The target is a LytTR family DNA-binding domain-containing protein from Megasphaera, with this sequence: MRKKVIFRLVGGGIQVEEINHILFVESNGHVQQVHTVDGSMLETRQSLLAMLQTFETLAPGQFVSPGKGYIVNQSAIHIIKSEYIEVKGHKIPLAKRKYRQFQEDYFKFIFSKDE

The starting design is a 63-residue helical minibinder: NPFLASLSKSEIAEIIDGKFDEFEAAMEEIAGSYSQDELDQIVFKFLQRMNSLYAAWEEAKAQ

Computed backbone of the complex, before any changes:
């Protein structure tokens, strides 16, 4: 659980984060905003698709996309409603047609961690 | 690996930063030749290599 992920920062340089410190990623134009547990946010031009694949490699099953422009750390979700999920007070859109499947997948994730 | 073990945190970060600079320059040259899906896979494989390099450095320092 102490695996690290590297982000290439807008403007140059890198930032190394522990994978479990990532709460969610939100697209804003051509920039992805990565929100971390300490309340910070970093910006990268790395695509959401490449990031999600990286996260899946490092922490299988932990990160999912609830909708276009978002990746969420399922371990950080504490509210799932029909129209949004909530991570540390941030509301992330959830399509109503995806609600039941997302909720089922979340509980499968949470209970699989006990194994 | 004695070379990795000799590197400070700032030194490995500087090496990885330079590899990103080189990768980005290379990607600008090829972007018109590949589909977006292909470019995403190239980026993903590069990110995998960088994460693996950092992990190898952490392992070497733990020795």
């Amino acid at each position: 659980m102490r695996k690290k992920v590297i982000f290439r920062l807008v403007g140059g340089g890198i930032q190394v984060e522990e994978i479990n410190h990532i709460l969610f990623v939100e697209s804003n134009g051509h920039v992805q905003q990565v929100h971390t547990v300490d309340g910070s946010m970093l910006e990268t031009r790395q695509s959401l698709l490449a990031m999600l694949q990286t996260f899946e490699t490092l922490a299988p099953g932990q990160f999912v996309s609830p909708g276009k422009g978002y990746i969420v750390n399922q371990s950080a979700i504490h509210i799932i409603k029909s129209e949004y999920i909530e991570v540390k007070g941030h509301k992330i859109p959830l399509a109503k047609r995806k609600y039941r499947q997302f909720q089922e997948d979340y509980f499968k994730f949470i209970f699989s961690k006990d194994e | 690996n004695p070379f990795l073990a000799s590197l400070s945190k700032s030194e490995i970060a500087e090496i990885i930063d330079g590899k990103f600079d080189e990768f980005e320059a290379a990607m600008e040259e090829i972007a018109g030749s590949y589909s977006q899906d292909e470019l995403d896979q190239i980026v993903f494989k590069f990110l995998q290599r960088m994460n693996s390099l950092y992990a190898a450095w952490e392992e070497a320092k733990a020795q």

The target site has two parts. Its strands carry nonpolar Ile6, Ile14 and Val16 alongside positively charged Lys4 and Arg8, while a loop and helix present Gln46, Ser47, Ala50, Gln53 and Thr54. The binder meets this surface with its second and third helices. Every structure and outcome here is computed, reflecting how good an interface is predicted to be, with no experiment to support it.

What happens when binder Leu47, in the third helix, is mutated to Tyr? The change is predicted to strengthen binding greatly. Leucine rests against target Gln46; tyrosine keeps that contact, reaches target Ile6 and forms a hydrogen bond with the backbone of target Arg8. Its longer reach and polar tip probably help in this setting, although binder Asp40 loses contact with target Leu49. This variant becomes the working design.

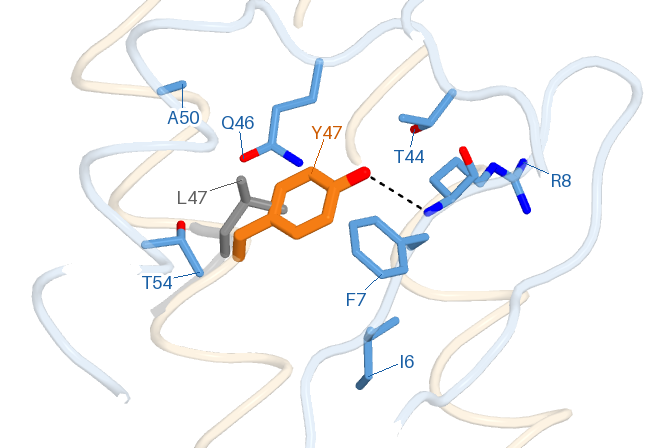
Binder Leu47 to Tyr, with the old side chain in gray, the new one in orange and target residues, including Ile6, Arg8 and Gln46, in blue. In every panel, a dashed line is a polar contact in that particular model; a bond that most other predictions lack is treated as absent in the text.

How does the design respond to Phe20 to Glu, in the binder's second helix? It underperforms badly in silico. The phenylalanine ring lies against target Ile6, Arg8 and Ile14, whereas the glutamate variant cannot be placed reliably on the target. A charged group is probably a poor substitute for a ring covering two isoleucines, and Phe20 stays.

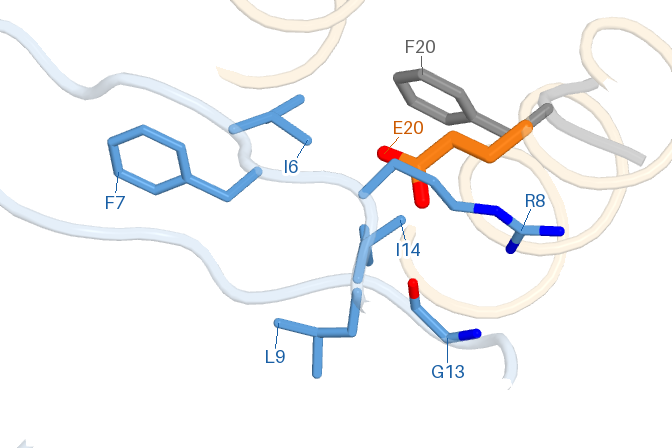
Binder Phe20 to Glu, overlaid on the earlier pose beside target Ile6, Arg8 and Ile14.

What follows from pairing Phe44 to Arg with Asn51 to Asp in the binder's third helix? Together they are expected to reduce affinity sharply. In the working design, Phe44 leans on target Gln53 and Thr54, and Asn51 hydrogen bonds to the backbone of target Ile6. No dependable binding mode emerges for the variant. Arginine removes an aromatic surface and aspartate lacks the amide's hydrogen bond donor, so either could be responsible. Neither is kept.

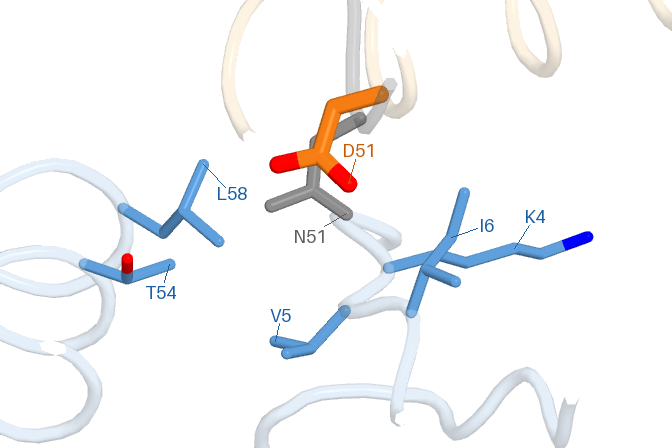
Binder Asn51 to Asp near target Lys4, Val5 and Ile6.

What if binder Asp17 to His, in the second helix, accompanies Tyr54 to Pro, in the third? Predicted binding is far weaker, and both are dropped. Asp17 forms a salt bridge with target Arg8 and a hydrogen bond to the backbone of target Gly13, while Tyr54 covers target Lys4, Ile6 and Val16. The variant's placement is uncertain. Losing the negative charge, losing the ring and distorting the helix with proline are all plausible causes.

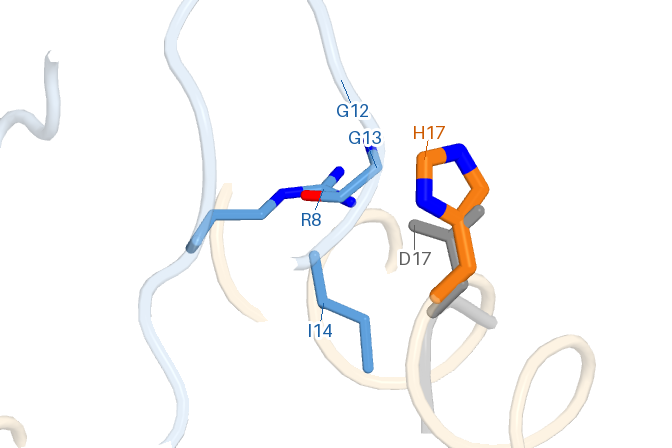
Binder Asp17 to His, overlaid on the earlier pose beside target Arg8 and Gly13.

How do Asp40 to Ser and Tyr54 to Val, both in the binder's third helix, fare together? This variant underperforms the working design by a wide margin in silico. Serine gives up Asp40's hydrogen bond to target Ser47 and only grazes the target helix. Valine retains target Ile6 but no longer reaches Lys4 or Val16. Other contacts shift too, with binder Tyr47 moving its backbone hydrogen bond from target Arg8 to Ser47. The shorter side chains may loosen the fit, though their effects cannot be separated, and neither is retained.

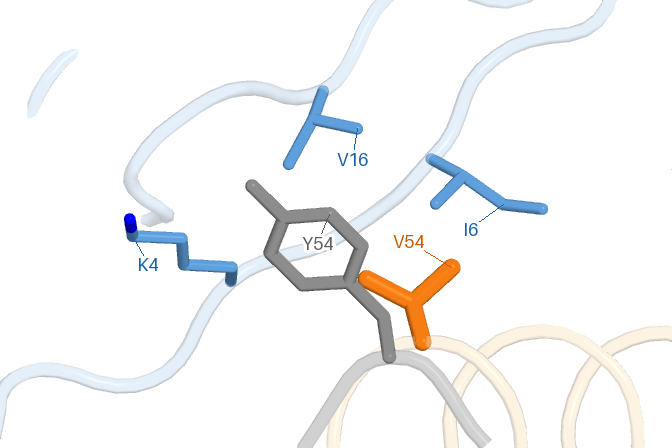
Binder Tyr54 to Val beside target Lys4, Ile6 and Val16.

What does Val43 to Glu do in the binder's third helix? It is expected to enhance affinity. Valine touches target Gln46, and glutamate preserves that contact while adding a hydrogen bond to the backbone of target Ser47. The gain plausibly comes from giving this loop a polar partner, something valine's side chain cannot be. Glu43 joins Tyr47 in the working design.

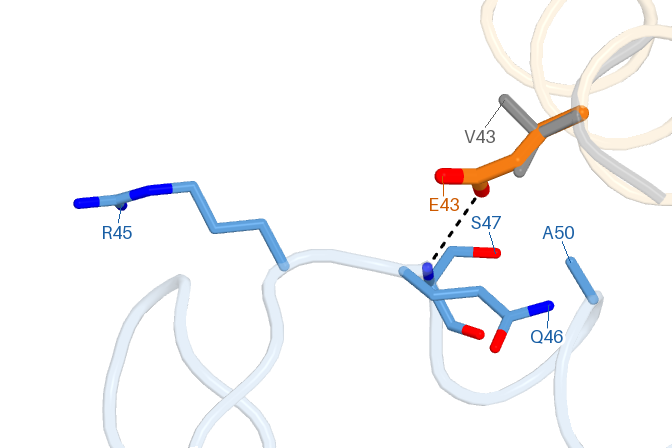
Binder Val43 to Glu beside target Gln46, Ser47 and Ala50.

What is the effect of binder Tyr54 to Lys on its own? This mutation is predicted to weaken binding severely. Tyrosine spans target Lys4, Ile6 and Val16, but with lysine the binder has no convincing placement. Lysine probably covers the nonpolar pair poorly, and it would bring a positive charge close to target Lys4. Tyr54 remains.

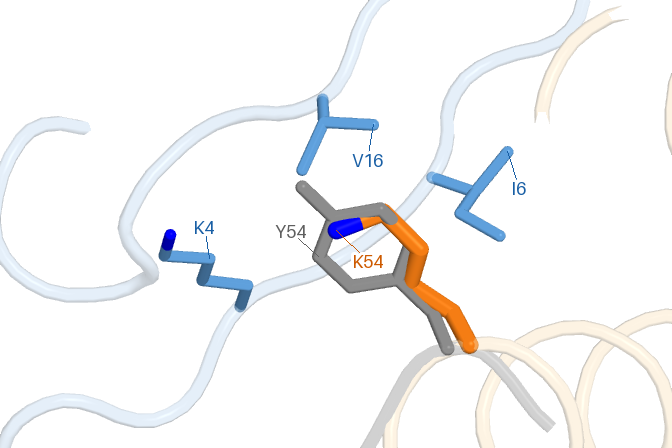
Binder Tyr54 to Lys near target Lys4, Ile6 and Val16.

How does the binder fare with Glu24 to Asp in its second helix and Glu58 to Tyr in its third? Expected affinity falls steeply, so the pair is set aside. Aspartate keeps the salt bridge to target Arg8 but loses the longer glutamate's packing against it. Tyrosine touches target Lys4 without replacing Glu58's salt bridge, and binder Asp40 loses its hydrogen bond to target Ser47. Both reach and charge may matter here, but neither mutation is isolated.

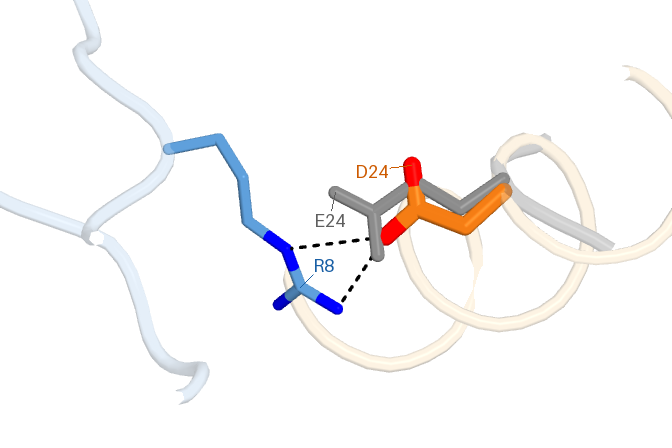
Binder Glu24 to Asp beside target Arg8.

What happens with binder Phe44 to His? The variant underperforms in silico. Phenylalanine sits against target Ala50, Gln53 and Thr54; histidine keeps the first two contacts and trades packing on Thr54 for a hydrogen bond. This face of the target helix seems to prefer a larger, nonpolar ring to an added polar interaction, and Phe44 is kept.

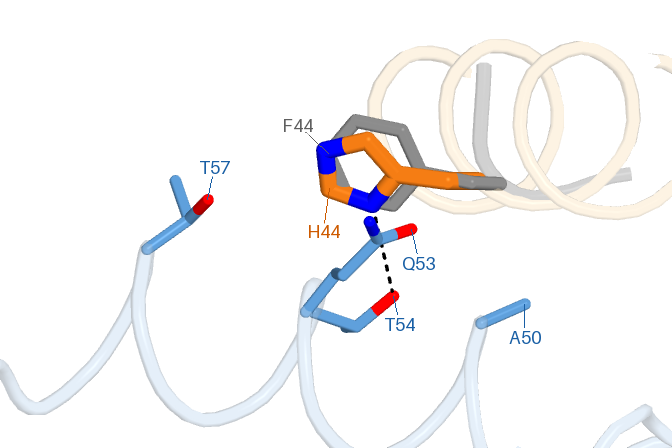
Binder Phe44 to His against target Ala50, Gln53 and Thr54.

What comes of reversing a binder charge with Glu43 to Lys? Predicted binding is essentially unchanged. Lysine only brushes target Ser47 and Ala50, losing glutamate's contact with Gln46 and its hydrogen bond to the Ser47 backbone. Binder Tyr47 now bonds to that backbone, which may compensate. A negative charge at position 43 therefore seems unnecessary, though the working design keeps Glu43.

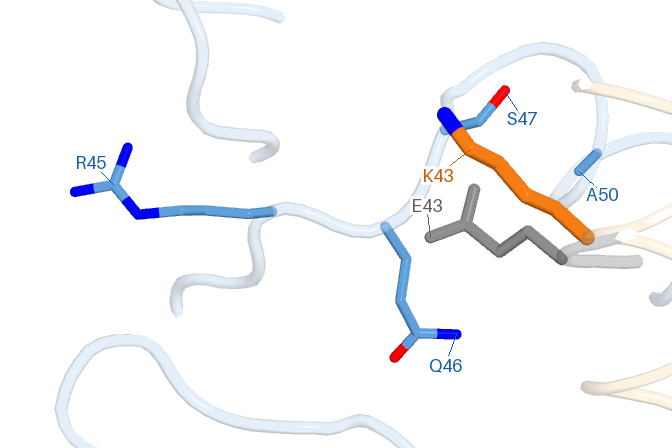
Binder Glu43 to Lys near target Gln46, Ser47 and Ala50.

What do Gln48 to Trp and Glu58 to Trp do in the binder's third helix? The pair is expected to reduce affinity greatly. Gln48 scarcely meets target Thr57, whereas tryptophan lies against both Thr57 and Leu58. Trp58 touches target Lys4 but cannot form a salt bridge, and binder Phe20 loses contact with target Ile6. The added surface apparently fails to offset these losses, and both mutations are discarded.

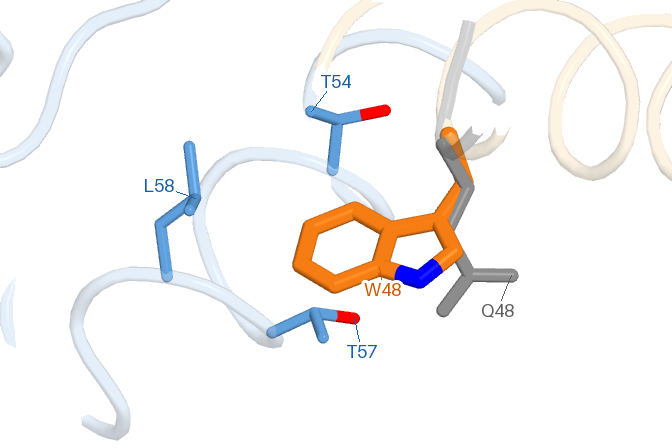
Binder Gln48 to Trp beside target Thr54, Thr57 and Leu58.

How does binder Phe20 to Lys compare with the working design? It is predicted to weaken binding substantially and is not adopted. With the ring that covers target Ile6, Arg8 and Ile14 gone, the variant has no reliable pose. Lysine likely suits neither the two isoleucines nor the like-charged arginine.

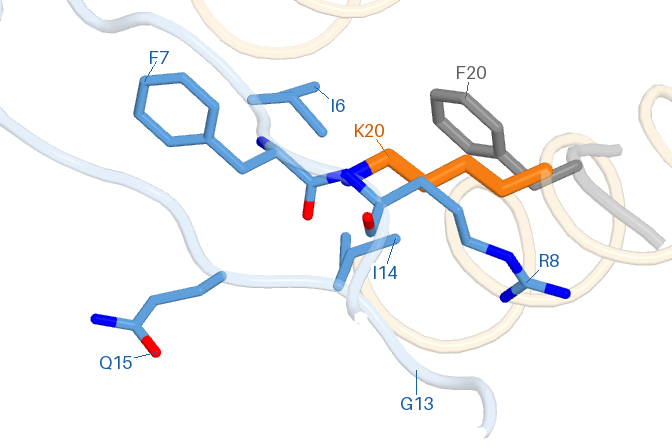
Binder Phe20 to Lys, overlaid on the earlier pose near target Ile6, Arg8 and Ile14.

What if binder Phe20 to Glu is combined with Gln48 to Leu? The combination underperforms heavily in silico. Here glutamate forms a salt bridge with target Arg8 but lacks the ring's contacts with Ile6 and Ile14, while leucine makes fuller contact with target Thr57 than glutamine does. Taken with the earlier Phe20 to Glu variant, this suggests that charge pairing cannot replace nonpolar coverage. The working design is unchanged.

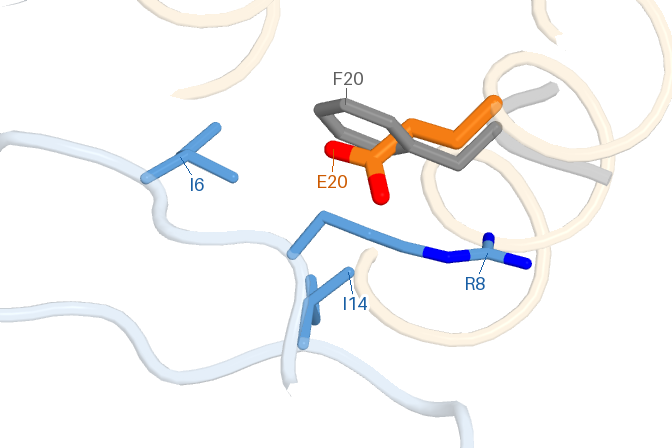
Binder Phe20 to Glu among target Ile6, Arg8 and Ile14.

What results from Pro2 to Glu, in the binder's first helix, together with Tyr47 to Leu? This variant outperforms the working design in silico and replaces it. Neither residue at position 2 makes lasting contact with the target. Leucine gives up tyrosine's hydrogen bond to the target Arg8 backbone and its contact with Gln46, settling against target Ala50. Binder Asp40 and Glu43 gain packing on target Leu49 and Ser47, respectively. The contacts do not clearly explain the gain, given tyrosine's earlier advantage. Glu43 may have changed what suits position 47, or Glu2 may act through the binder's own fold.

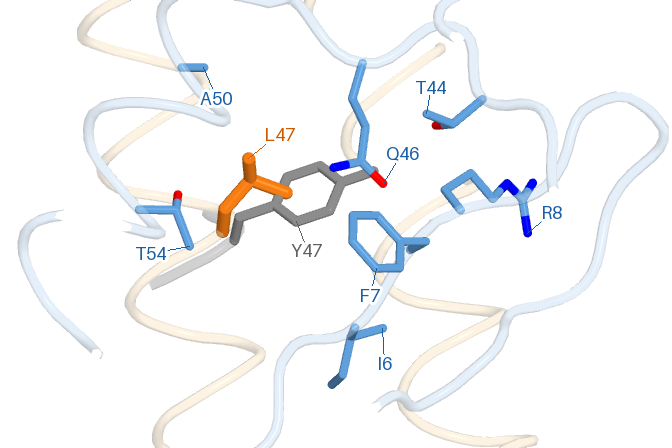
Binder Tyr47 to Leu near target Arg8, Gln46 and Ala50.

What does binder Phe20 to Asp do? Modelled affinity drops sharply, and the mutation is left out. The variant cannot be positioned with any certainty. Short, charged aspartate presumably cannot span target Ile6, Arg8 and Ile14 as the ring does, in line with the glutamate and lysine results.

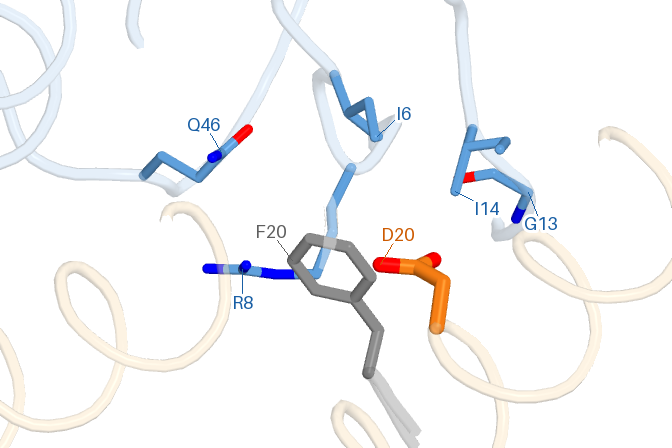
Binder Phe20 to Asp beside target Ile6, Arg8 and Ile14.

How do Leu47 to Ile and Met50 to Arg behave in the binder's third helix? They are predicted to weaken binding greatly, and neither is carried forward. Leu47 rests on target Ala50 and Met50 lightly touches target Ile6, but the variant gives no trustworthy pose for comparison. Isoleucine's branching may fit poorly, or arginine may bring charge too near a nonpolar patch; the two cannot be told apart.

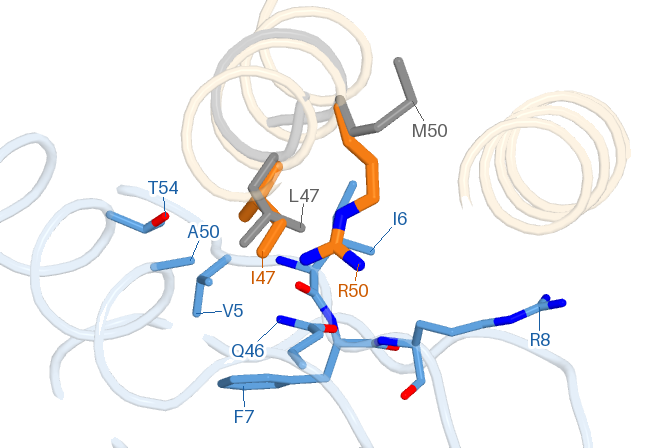
Binder Leu47 to Ile and Met50 to Arg, overlaid on the earlier pose near target Ile6, Gln46 and Ala50.

The best design overall carries Pro2 to Glu and Val43 to Glu, with position 47 back at leucine. Its interface is modelled with confidence, and it far outperforms the starting design in silico. Its sequence is: NEFLASLSKSEIAEIIDGKFDEFEAAMEEIAGSYSQDELDQIEFKFLQRMNSLYAAWEEAKAQ

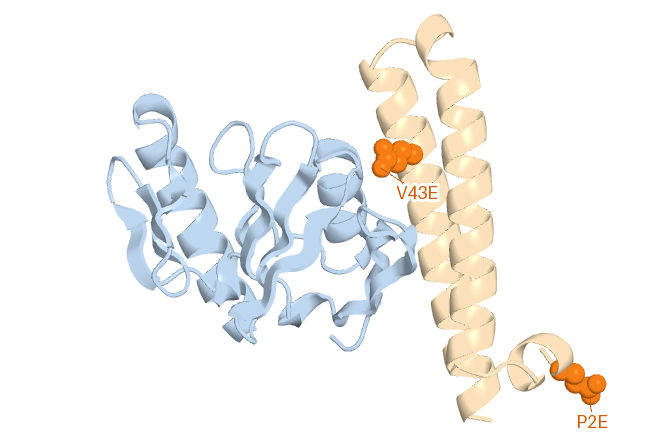
The final complex, with the target in pale blue, the binder in pale orange and the changed side chains, Glu2 and Glu43, as orange spheres.

For this target, the predictions favor aromatic side chains over the nonpolar strand surface: binder Phe20 on target Ile6 and Ile14, and binder Tyr54 on target Ile6 and Val16. Acidic residues border them, with binder Asp17, Asp21 and Glu24 pairing with target Arg8, and binder Glu58 with target Lys4. The amide of binder Asn51 bonds to the strand backbone. Along the target's loop and helix, the favored binder has a nonpolar ring at 44, hydrogen bonding groups at 40 and 41, and a long polar side chain of either charge at 43. Position 47 takes leucine or tyrosine, depending on the surrounding sequence.

The predictions argue most clearly against charged residues at binder position 20, lysine at 54 and histidine at 44. Paired mutations also suggest avoiding small residues or proline at 54 and aromatic replacements for Glu58. An added contact is not expected to help when it comes at the cost of the central aromatic packing.